# A nanobody against a Streptomyces acyl carrier protein

The target is an acyl carrier protein from Streptomyces, one of a family of small proteins that hold growing fatty acid or polyketide chains. The site is a mostly helical face where exposed leucines sit among charged and polar side chains.

Target sequence: MSEHSESYDTVVSVLVGKFQFVRDDLSPEVTVEEVGLDSLGRAEFALCLRQETGVAQDEDGLTGESTLADVARALAS

Starting nanobody: QVQLQESGGGLVEAGGSLRLSCLGSGLISSLRIVGWFRQAPGKEREFVASIMTSDGSTNYADSVKGRFTISRDNAKNTVYLQMSSLKPEDTAVYYCAGRQPGEPSVWGQGTQVTVSS

Here is the predicted structure of the unmutated complex.
């Protein structure tokens, strides 16, 4: 399996499991803002991802323009 | 549902310290995350610090790491932002915000912090 595929599955798992988003509404090209995360929601998401993976996110957290694919790529690096 | 009110802002000299408080009208522990944001004149609101209420995990903007500490006191239903080594660029209105799963964030009305040289 590619690292991107596993990382993306983790991103989706956190959004569905921790944030109660609907899996069918999520795709690699949607942005975190389009999903419905405001600036505090993005900070929460970054912490949840760190707790789940051990990979720290950027200081500003995710931007609203980050796609879910962008987030997954950052986790794989 | 939970309403947040900031306090503790004011005028302080550069290098000084200030502690902000964020008091909830309902239990702050019902919010999964509480955070501090700030907005300087003519700039967009920016993230400062956050704390997860379940386990106390924290996150900080790089511009404040080592100088600011977020903490909470459940007995007082309050989240704090301890600010030290303050700089004129820390001048802003500081907002407390909280969020629970499936709900929009709630925001306080803000408290002004002014750091003079």
């Amino acid at each position: 399996m590619s690292e991107h595929s596993e990382s993306y599955d983790t991103v989706v798992s956190v959004l569905v499991g921790k944030f109660q988003f609907v899996r069918d509404d999520l795709s690699p090209e949607v942005t975190v803002e389009e999903v419905g995360l405001d600036s505090l929601g993005r900070a929460e998401f970054a912490l949840c991802l760190r707790q789940e993976t051990g990979v720290a996110q950027d200081e500003d957290g995710l931007t609203g323009e980050s796609t879910l694919a962008d987030v997954a790529r950052a986790l794989a690096s | 549902q939970v309403q947040l009110q900031e306090s503790g802002g004011g005028l302080v000299e550069a290098g000084g310290s200030l502690r902000l408080s964020c008091l909830g009208s309902g239990l702050i522990s019902s919010l999964r995350i509480v955070g501090w944001f700030r907005q300087a004149p003519g700039k967009e609101r920016e993230f400062v610090a956050s704390i997860m209420t379940s386990d106390g995990s924290t996150n900080y903007a790089d511009s404040v790491k080592g100088r600011f500490t977020i903490s909470r006191d459940n007995a007082k239903n309050t989240v704090y932002l301890q600010m030290s080594s303050l700089k004129p660029e820390d001048t802003a209105v500081y907002y407390c915000a909280g969020r629970q799963p499936g709900e929009p964030s709630v925001w306080g009305q803000g408290t002004q912090v002014t750091v003079s040289s």

All structures and binding changes here come from computation, and none has been measured. Residues are numbered sequentially along each chain, not by an antibody scheme. Every replacement is in the binder, and each step is compared with the parent sequence, the best design up to that point.

## CDR1 and CDR2 along the target's Leu40 helix

Step 1 combines Ile33Val, Ile51Thr, Met52Leu and Gly98Ala. In CDR1, Ile33 rests against target Leu40 and Glu44. In CDR2, Met52 lies on target Leu47 and Ile51 has no steady contact, while Gly98 in CDR3 grazes target Leu40. Against the target, the four replacements make for a better predicted binder, which becomes the parent sequence.

Val33 keeps both partners, Leu52 reaches target Cys48 as well as Leu47, and Thr51 and Ala98 make only marginal contact. Binder Ser54 gains a hydrogen bond to target Gln51, binder Arg32 settles against target Glu44, and binder Arg99 leaves target Phe19. Leucine may cover the nonpolar patch better than methionine, but no single replacement can take the credit.

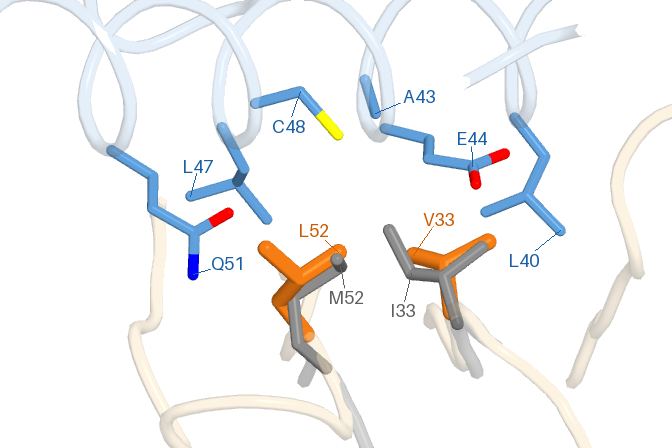
Met52Leu and Ile33Val near target Leu40, Glu44, Leu47 and Cys48, with old side chains gray, new ones orange and target residues blue. Dashes in these pictures mark polar contacts in a single prediction; the text counts only contacts that most of the models share.

Step 2 applies Val33Ala and Leu52Pro to the side chains covering target Leu40, Glu44, Leu47 and Cys48. With this pair, predicted affinity worsens greatly, and the parent sequence stays. No reliable bound arrangement emerges. Alanine offers less nonpolar surface and proline can distort a strand, so either could undermine the fit.

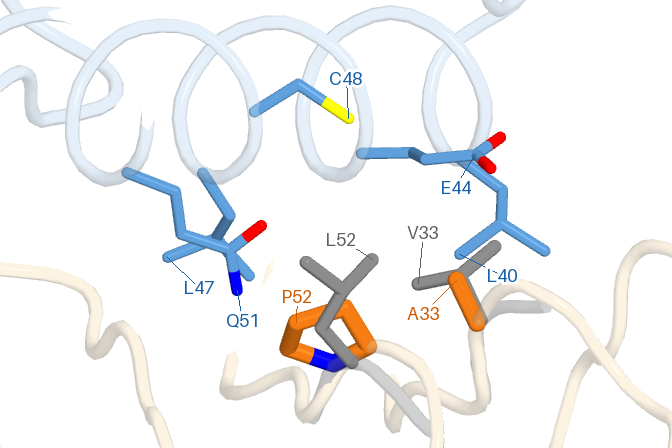
Leu52Pro and Val33Ala beside target Leu40, Glu44, Leu47 and Cys48.

Step 3 alters CDR2 with Ser50Gly, Leu52Gln, Asp55Glu and Asn59His. Ser50 skims target Ala43 and Leu47, Leu52 covers target Leu47 and Cys48, Asp55 hydrogen-bonds to target Gln51, and Asn59 meets target Leu47 and Glu59. The variant's computed affinity, compared with that of the parent sequence, is far lower. Its placement is too uncertain to read contacts from, though a polar glutamine on the nonpolar patch is one plausible cost.

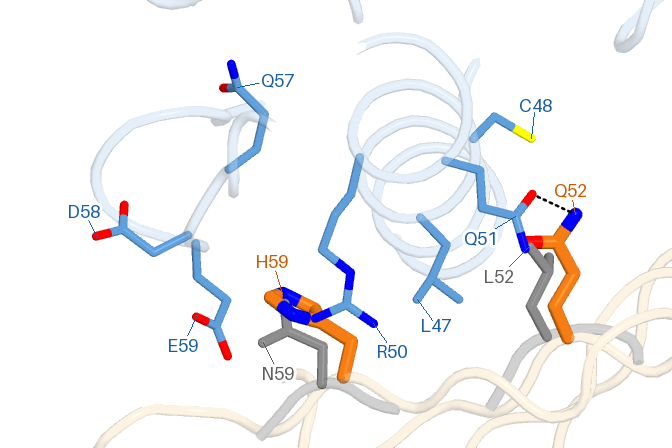
Asn59His and Leu52Gln with target Leu47, Cys48, Arg50 and Glu59.

Step 4 brings Gly35Lys, Thr51Ser, Leu52Pro and Ser54Leu. Gly35 and Thr51 lightly touch target Leu40 and Leu47 respectively, Leu52 sits on the nonpolar patch, and Ser54 hydrogen-bonds to target Gln51. The call for this set is that predicted binding is sharply down. The complex cannot be modelled with confidence. Lysine may not fit where glycine sat, proline is again suspect, and a leucine side chain cannot make serine's hydrogen bond.

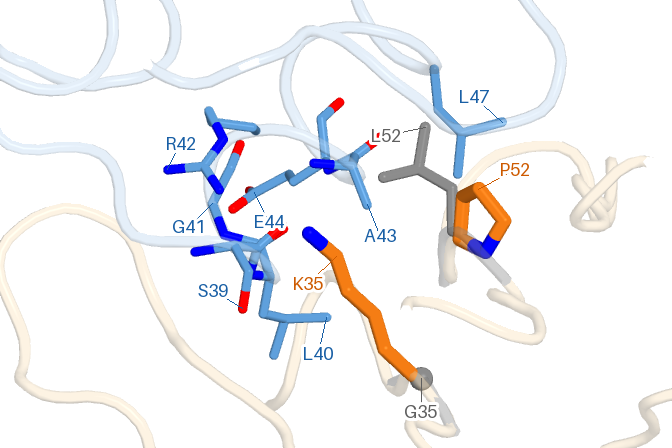
Leu52Pro and Gly35Lys, laid onto the earlier design's pose, near target Leu40, Ala43, Glu44 and Leu47.

Step 5 pairs Ser50Gly with Ala97Arg. Both old residues make only faint contact, Ser50 with target Ala43 and Leu47, and Ala97 in CDR3 with target Leu40. Against the parent sequence, the pair is expected to lose heavily on binding. No dependable pose results. A faint contact need not mean spare room, and arginine may crowd target Leu40, although the glycine could also contribute.

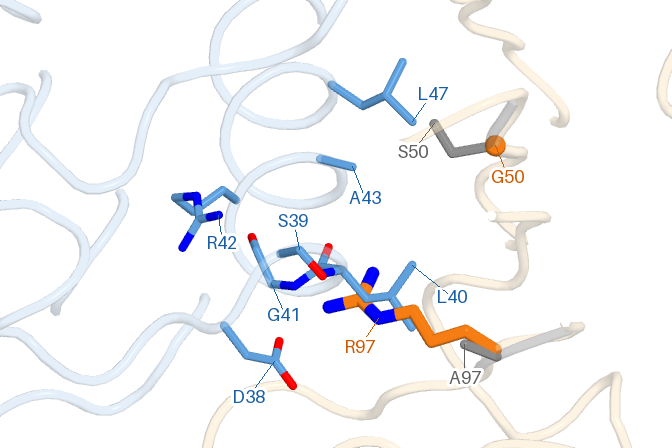
Ala97Arg and Ser50Gly, laid onto the earlier design's pose, near target Asp38, Leu40, Ala43 and Leu47.

## The charged rim at target Lys18, Asp38 and Glu44

Step 6 makes the single replacement Arg32Ile in CDR1. Arg32 lies against target Lys18 and Glu44, hydrogen-bonding to the backbone of the first and forming a salt bridge with the second. Against the target, Arg32Ile makes for a better binder in the prediction, and it is carried forward.

Ile32 only brushes target Glu44. Binder Ala97 now presses on target Leu40, while binder Arg99 comes away from target Leu40 and Gly41. These contacts do not readily explain the gain. Possibly the arginine's polar bonds fail to repay the cost of immobilizing a long side chain and stripping away its water.

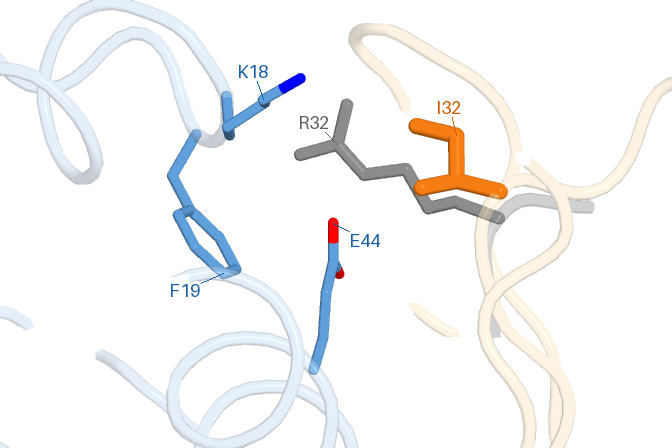
Arg32Ile beside target Lys18, Phe19 and Glu44.

Step 7 changes CDR3 with Arg99Thr and Ser105Asp. Arg99 rests on target Phe19 and forms a salt bridge with target Glu44, while Ser105 hydrogen-bonds to target Asp38 and touches target Leu40. With these replacements, modelled affinity worsens severely.

The nanobody adopts a different pose, with Thr99 bonding to the backbone of target Gly41. Asp105 bonds to the backbone of target Ser39 and Leu40 but lies against the likewise negative target Asp38. The lost salt bridge and the repulsion probably outweigh the new bonds.

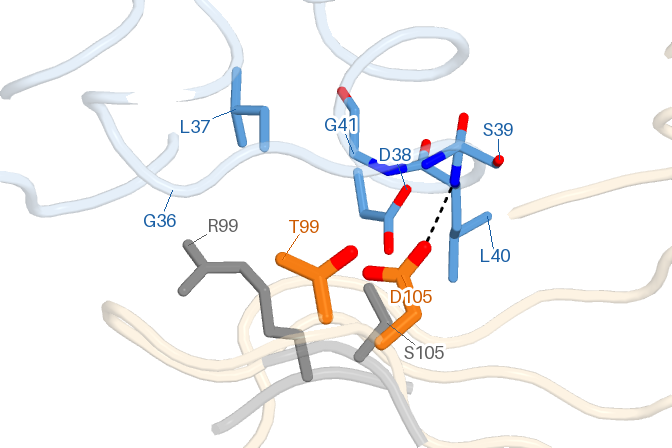
Ser105Asp and Arg99Thr near target Asp38, Ser39, Leu40 and Gly41, with the old binder laid onto the new pose.

## Around target Leu47 and Gln51

Step 8 combines Thr51Ile and Ser57Thr. Both old residues graze target Leu47, and Ser57 also grazes target Arg50. The variant's predicted affinity is much lower than that of the parent sequence. Ile51 remains marginal, whereas Thr57 sits more firmly on both target residues, so the contacts do not account for the loss. An effect on the shape of CDR2 is possible.

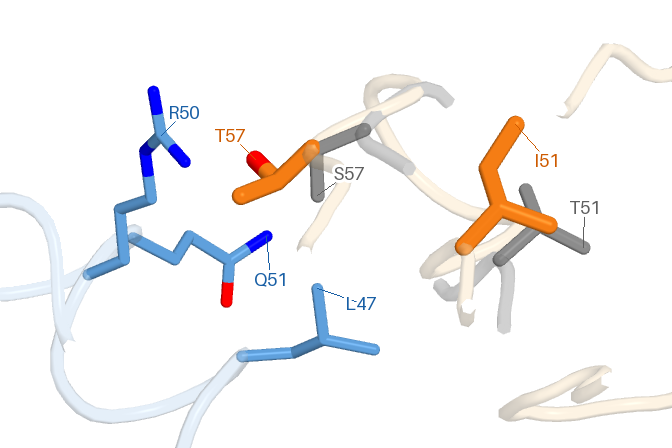
Ser57Thr and Thr51Ile with target Leu47, Arg50 and Gln51.

Step 9 introduces Leu52Arg, Asp55Thr, Ser57Thr and Ala98Gly. Leu52 now spans target Leu47, Cys48 and Gln51, and Asp55 hydrogen-bonds to that glutamine. Ser57 skims target Leu47 and Arg50, as Ala98 does target Leu40. Here the call is that computed binding is far down. The variant finds no convincing position on the target. A charge on the nonpolar patch is a likely burden, though it is not tested alone.

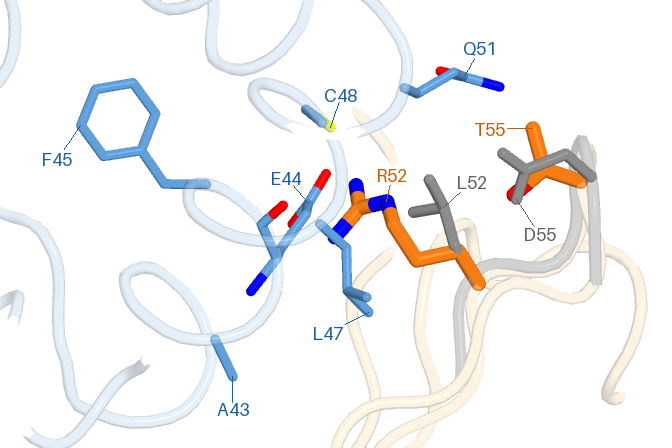
Leu52Arg and Asp55Thr, laid onto the earlier design's pose, near target Glu44, Leu47, Cys48 and Gln51.

Step 10 restores two starting residues through Val33Ile and Thr51Ile. Val33 contacts target Leu40 and Glu44, and Thr51 just reaches target Leu47. Against the parent sequence, the pair is predicted to lose on binding.

Ile33 adds target Ala43 to its partners and binder Asn59 gains target Leu47, but binder Leu52 loses target Cys48. Ile51 stays peripheral. The larger side chains may nudge Leu52 out of its best position.

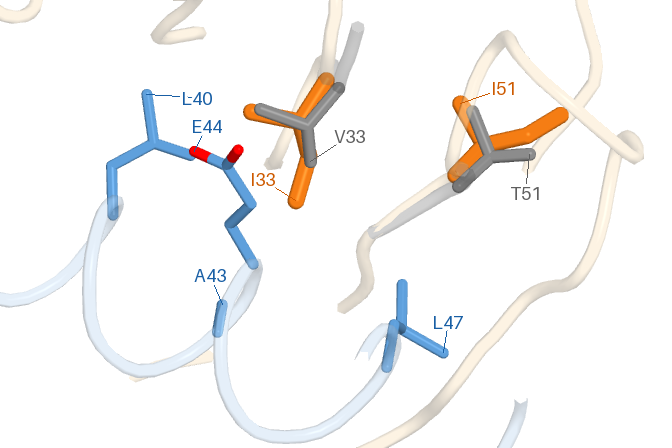
Val33Ile and Thr51Ile beside target Leu40, Ala43, Glu44 and Leu47.

## CDR1 and CDR3 around target Asp38, Leu40 and Glu44

Step 11 combines Ile32Tyr, Leu52Phe, Arg99Glu and Ser105Asp. Ile32 brushes target Glu44, Leu52 covers the patch at target Leu47, Arg99 pairs with target Glu44, and Ser105 bonds to target Asp38. Against the target, this set makes for a far worse predicted binder. There is no trustworthy pose, but acids placed near target Glu44 and Asp38 would be expected to repel them, and the aromatic rings may add crowding.

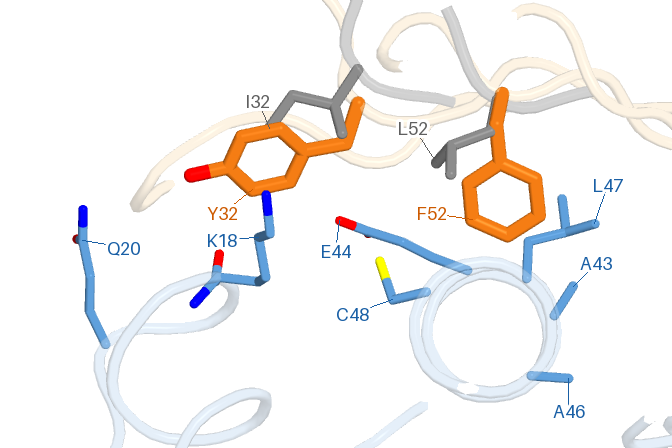
Leu52Phe and Ile32Tyr, laid onto the earlier design's pose, near target Lys18, Glu44, Leu47 and Cys48.

Step 12 makes Val33Trp and Ser105Met. Both old residues lie against target Leu40, with Val33 also meeting target Glu44 and Ser105 bonding to target Asp38. Predicted affinity for the target worsens greatly. The bound arrangement is unresolved. Both replacements add nonpolar bulk, which the space around target Leu40 may be too tight to accept.

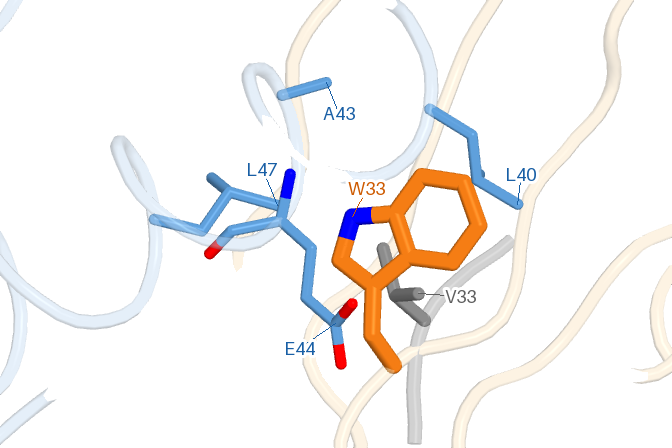
Val33Trp among target Leu40, Ala43, Glu44 and Leu47.

Step 13 tests Ser105Lys alone, replacing the serine that bonds to target Asp38 and touches target Leu40. Compared with that of the parent sequence, the variant's modelled affinity is far lower. It cannot be placed reliably. Lysine might seem a natural partner for aspartate, but its length probably matters more here than its charge.

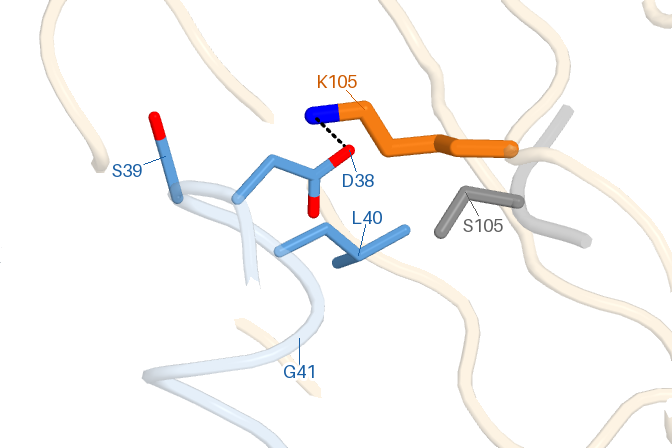
Ser105Lys beside target Asp38, Ser39, Leu40 and Gly41.

Step 14 joins three reversions, Ile32Arg, Val33Ile and Thr51Ile, with Gln100Arg. Ile32 and Thr51 graze target Glu44 and Leu47 respectively, Val33 rests on target Leu40 and Glu44, and Gln100 has no lasting contact. The call for the four is that predicted binding is steeply down.

Arg32 recovers its bonds to target Lys18 and Glu44, Ile33 keeps valine's partners, and neither Ile51 nor Arg100 engages steadily. Binder Asn59 and Arg99 gain target Leu47 and Leu40 respectively, while binder Leu52 loses target Cys48 and binder Ala97 loses target Leu40. Together with steps 6 and 10, this suggests that those two nonpolar contacts matter more than the recovered polar bonds.

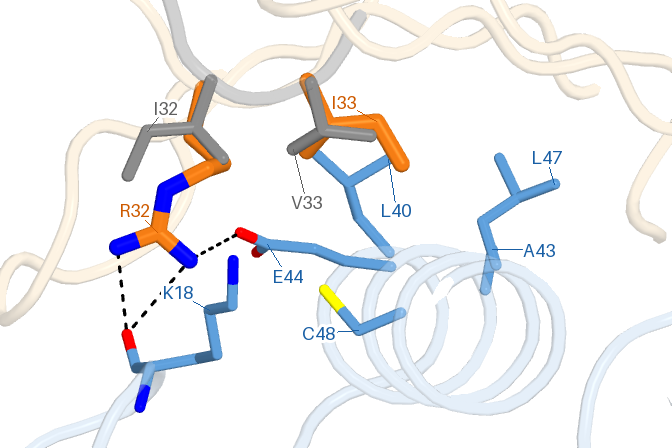
Val33Ile and Ile32Arg with target Lys18, Leu40, Glu44 and Cys48.

Step 15 pairs Ile32Asn with Ser105Gly. Ile32 scarcely reaches target Glu44, while Ser105 bonds to target Asp38 and lies on target Leu40. Against the parent sequence, the pair is predicted to win on binding, and both replacements are kept.

Asn32 hydrogen-bonds to target Glu44. Gly105 gives up the bond to target Asp38 and only skims target Leu40. A short, neutral amide may serve the glutamate at less cost than arginine, and glycine may ease a tight corner, but the two effects cannot be separated.

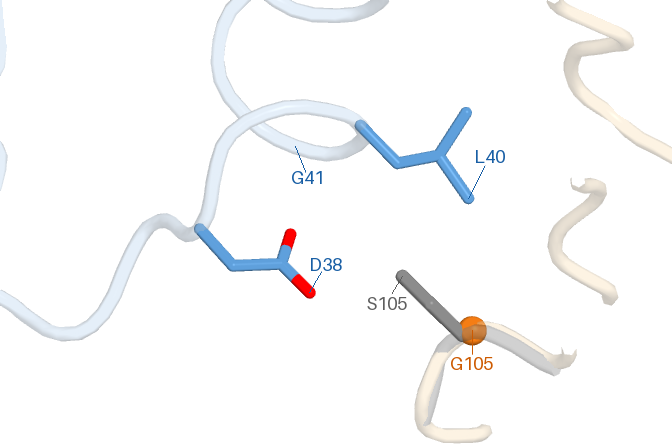
Ser105Gly near target Asp38, Leu40 and Gly41.

## The base of CDR2 at target Ala43

Step 16 makes Ser50Glu, where the serine lightly touches target Ala43 and Leu47. Against the target, this makes for a worse computed binder, and the parent sequence stays.

Glu50 presses on both residues and bonds to the backbone of target Glu44. Binder Asn32 switches from target Glu44 to the backbone of target Lys18. Target Gln51 loses its contacts with binder Leu52 and Ser54, gaining a hydrogen bond from binder Asp55 and contact with binder Ser57. Burying a charge against nonpolar residues probably costs more than the added contacts return.

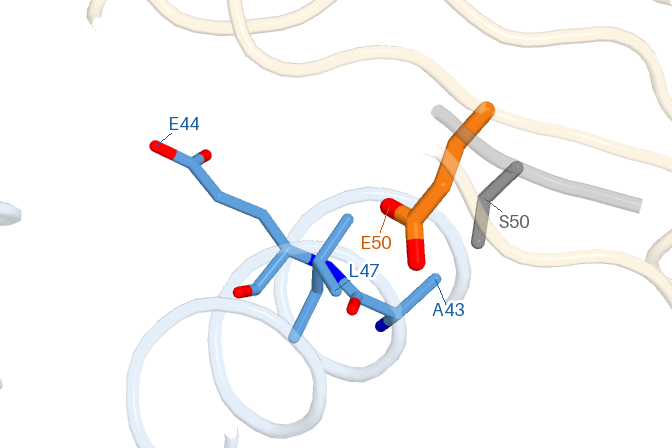
Ser50Glu beside target Ala43, Glu44 and Leu47.

## The whole interface

The best design comes from step 15 and carries Arg32Asn, Ile33Val, Ile51Thr, Met52Leu, Gly98Ala and Ser105Gly. It is predicted to bind far better than the starting nanobody, and its interface is modelled with confidence.

Final sequence: QVQLQESGGGLVEAGGSLRLSCLGSGLISSLNVVGWFRQAPGKEREFVASTLTSDGSTNYADSVKGRFTISRDNAKNTVYLQMSSLKPEDTAVYYCAARQPGEPGVWGQGTQVTVSS

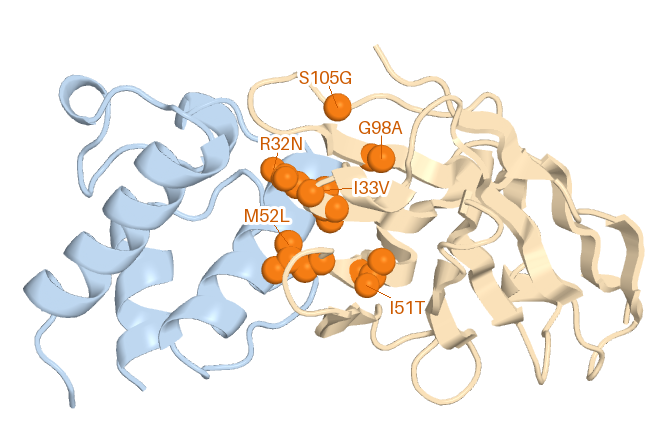
The final complex, with the target pale blue, the binder pale orange and side chains that differ from the start as orange spheres.

The predictions favor modestly sized nonpolar side chains over the target's two leucines. Binder Val33, Ala97 and framework Phe37 surround target Leu40. Binder Leu52 covers target Leu47, Cys48 and Gln51, with binder Asn59 alongside, and framework Phe47 meets target Ala43 and Glu59. Neither phenylalanine is varied, so their importance is inferred from contacts alone.

Around this core, the favored design offers target Glu44 a salt bridge from binder Arg99 and a neutral hydrogen bond from binder Asn32. Arg99 also reaches target Lys18 and Phe19. Binder Ser54 bonds to target Gln51, and the binder backbone at Thr58 and Gly102 bonds to target Arg50 and Gln20 respectively.

The predictions also favor keeping binder positions 50 and 105 small and uncharged. Single replacements argue against Glu50, Lys105 and Arg32. Combined replacements argue, less specifically, against Ile51, acids at 99 or 105, large residues at 33, 35 or 97, and proline, polar or aromatic residues at 52. Extra contacts are a poor guide on this surface, since several variants gain them while losing predicted affinity.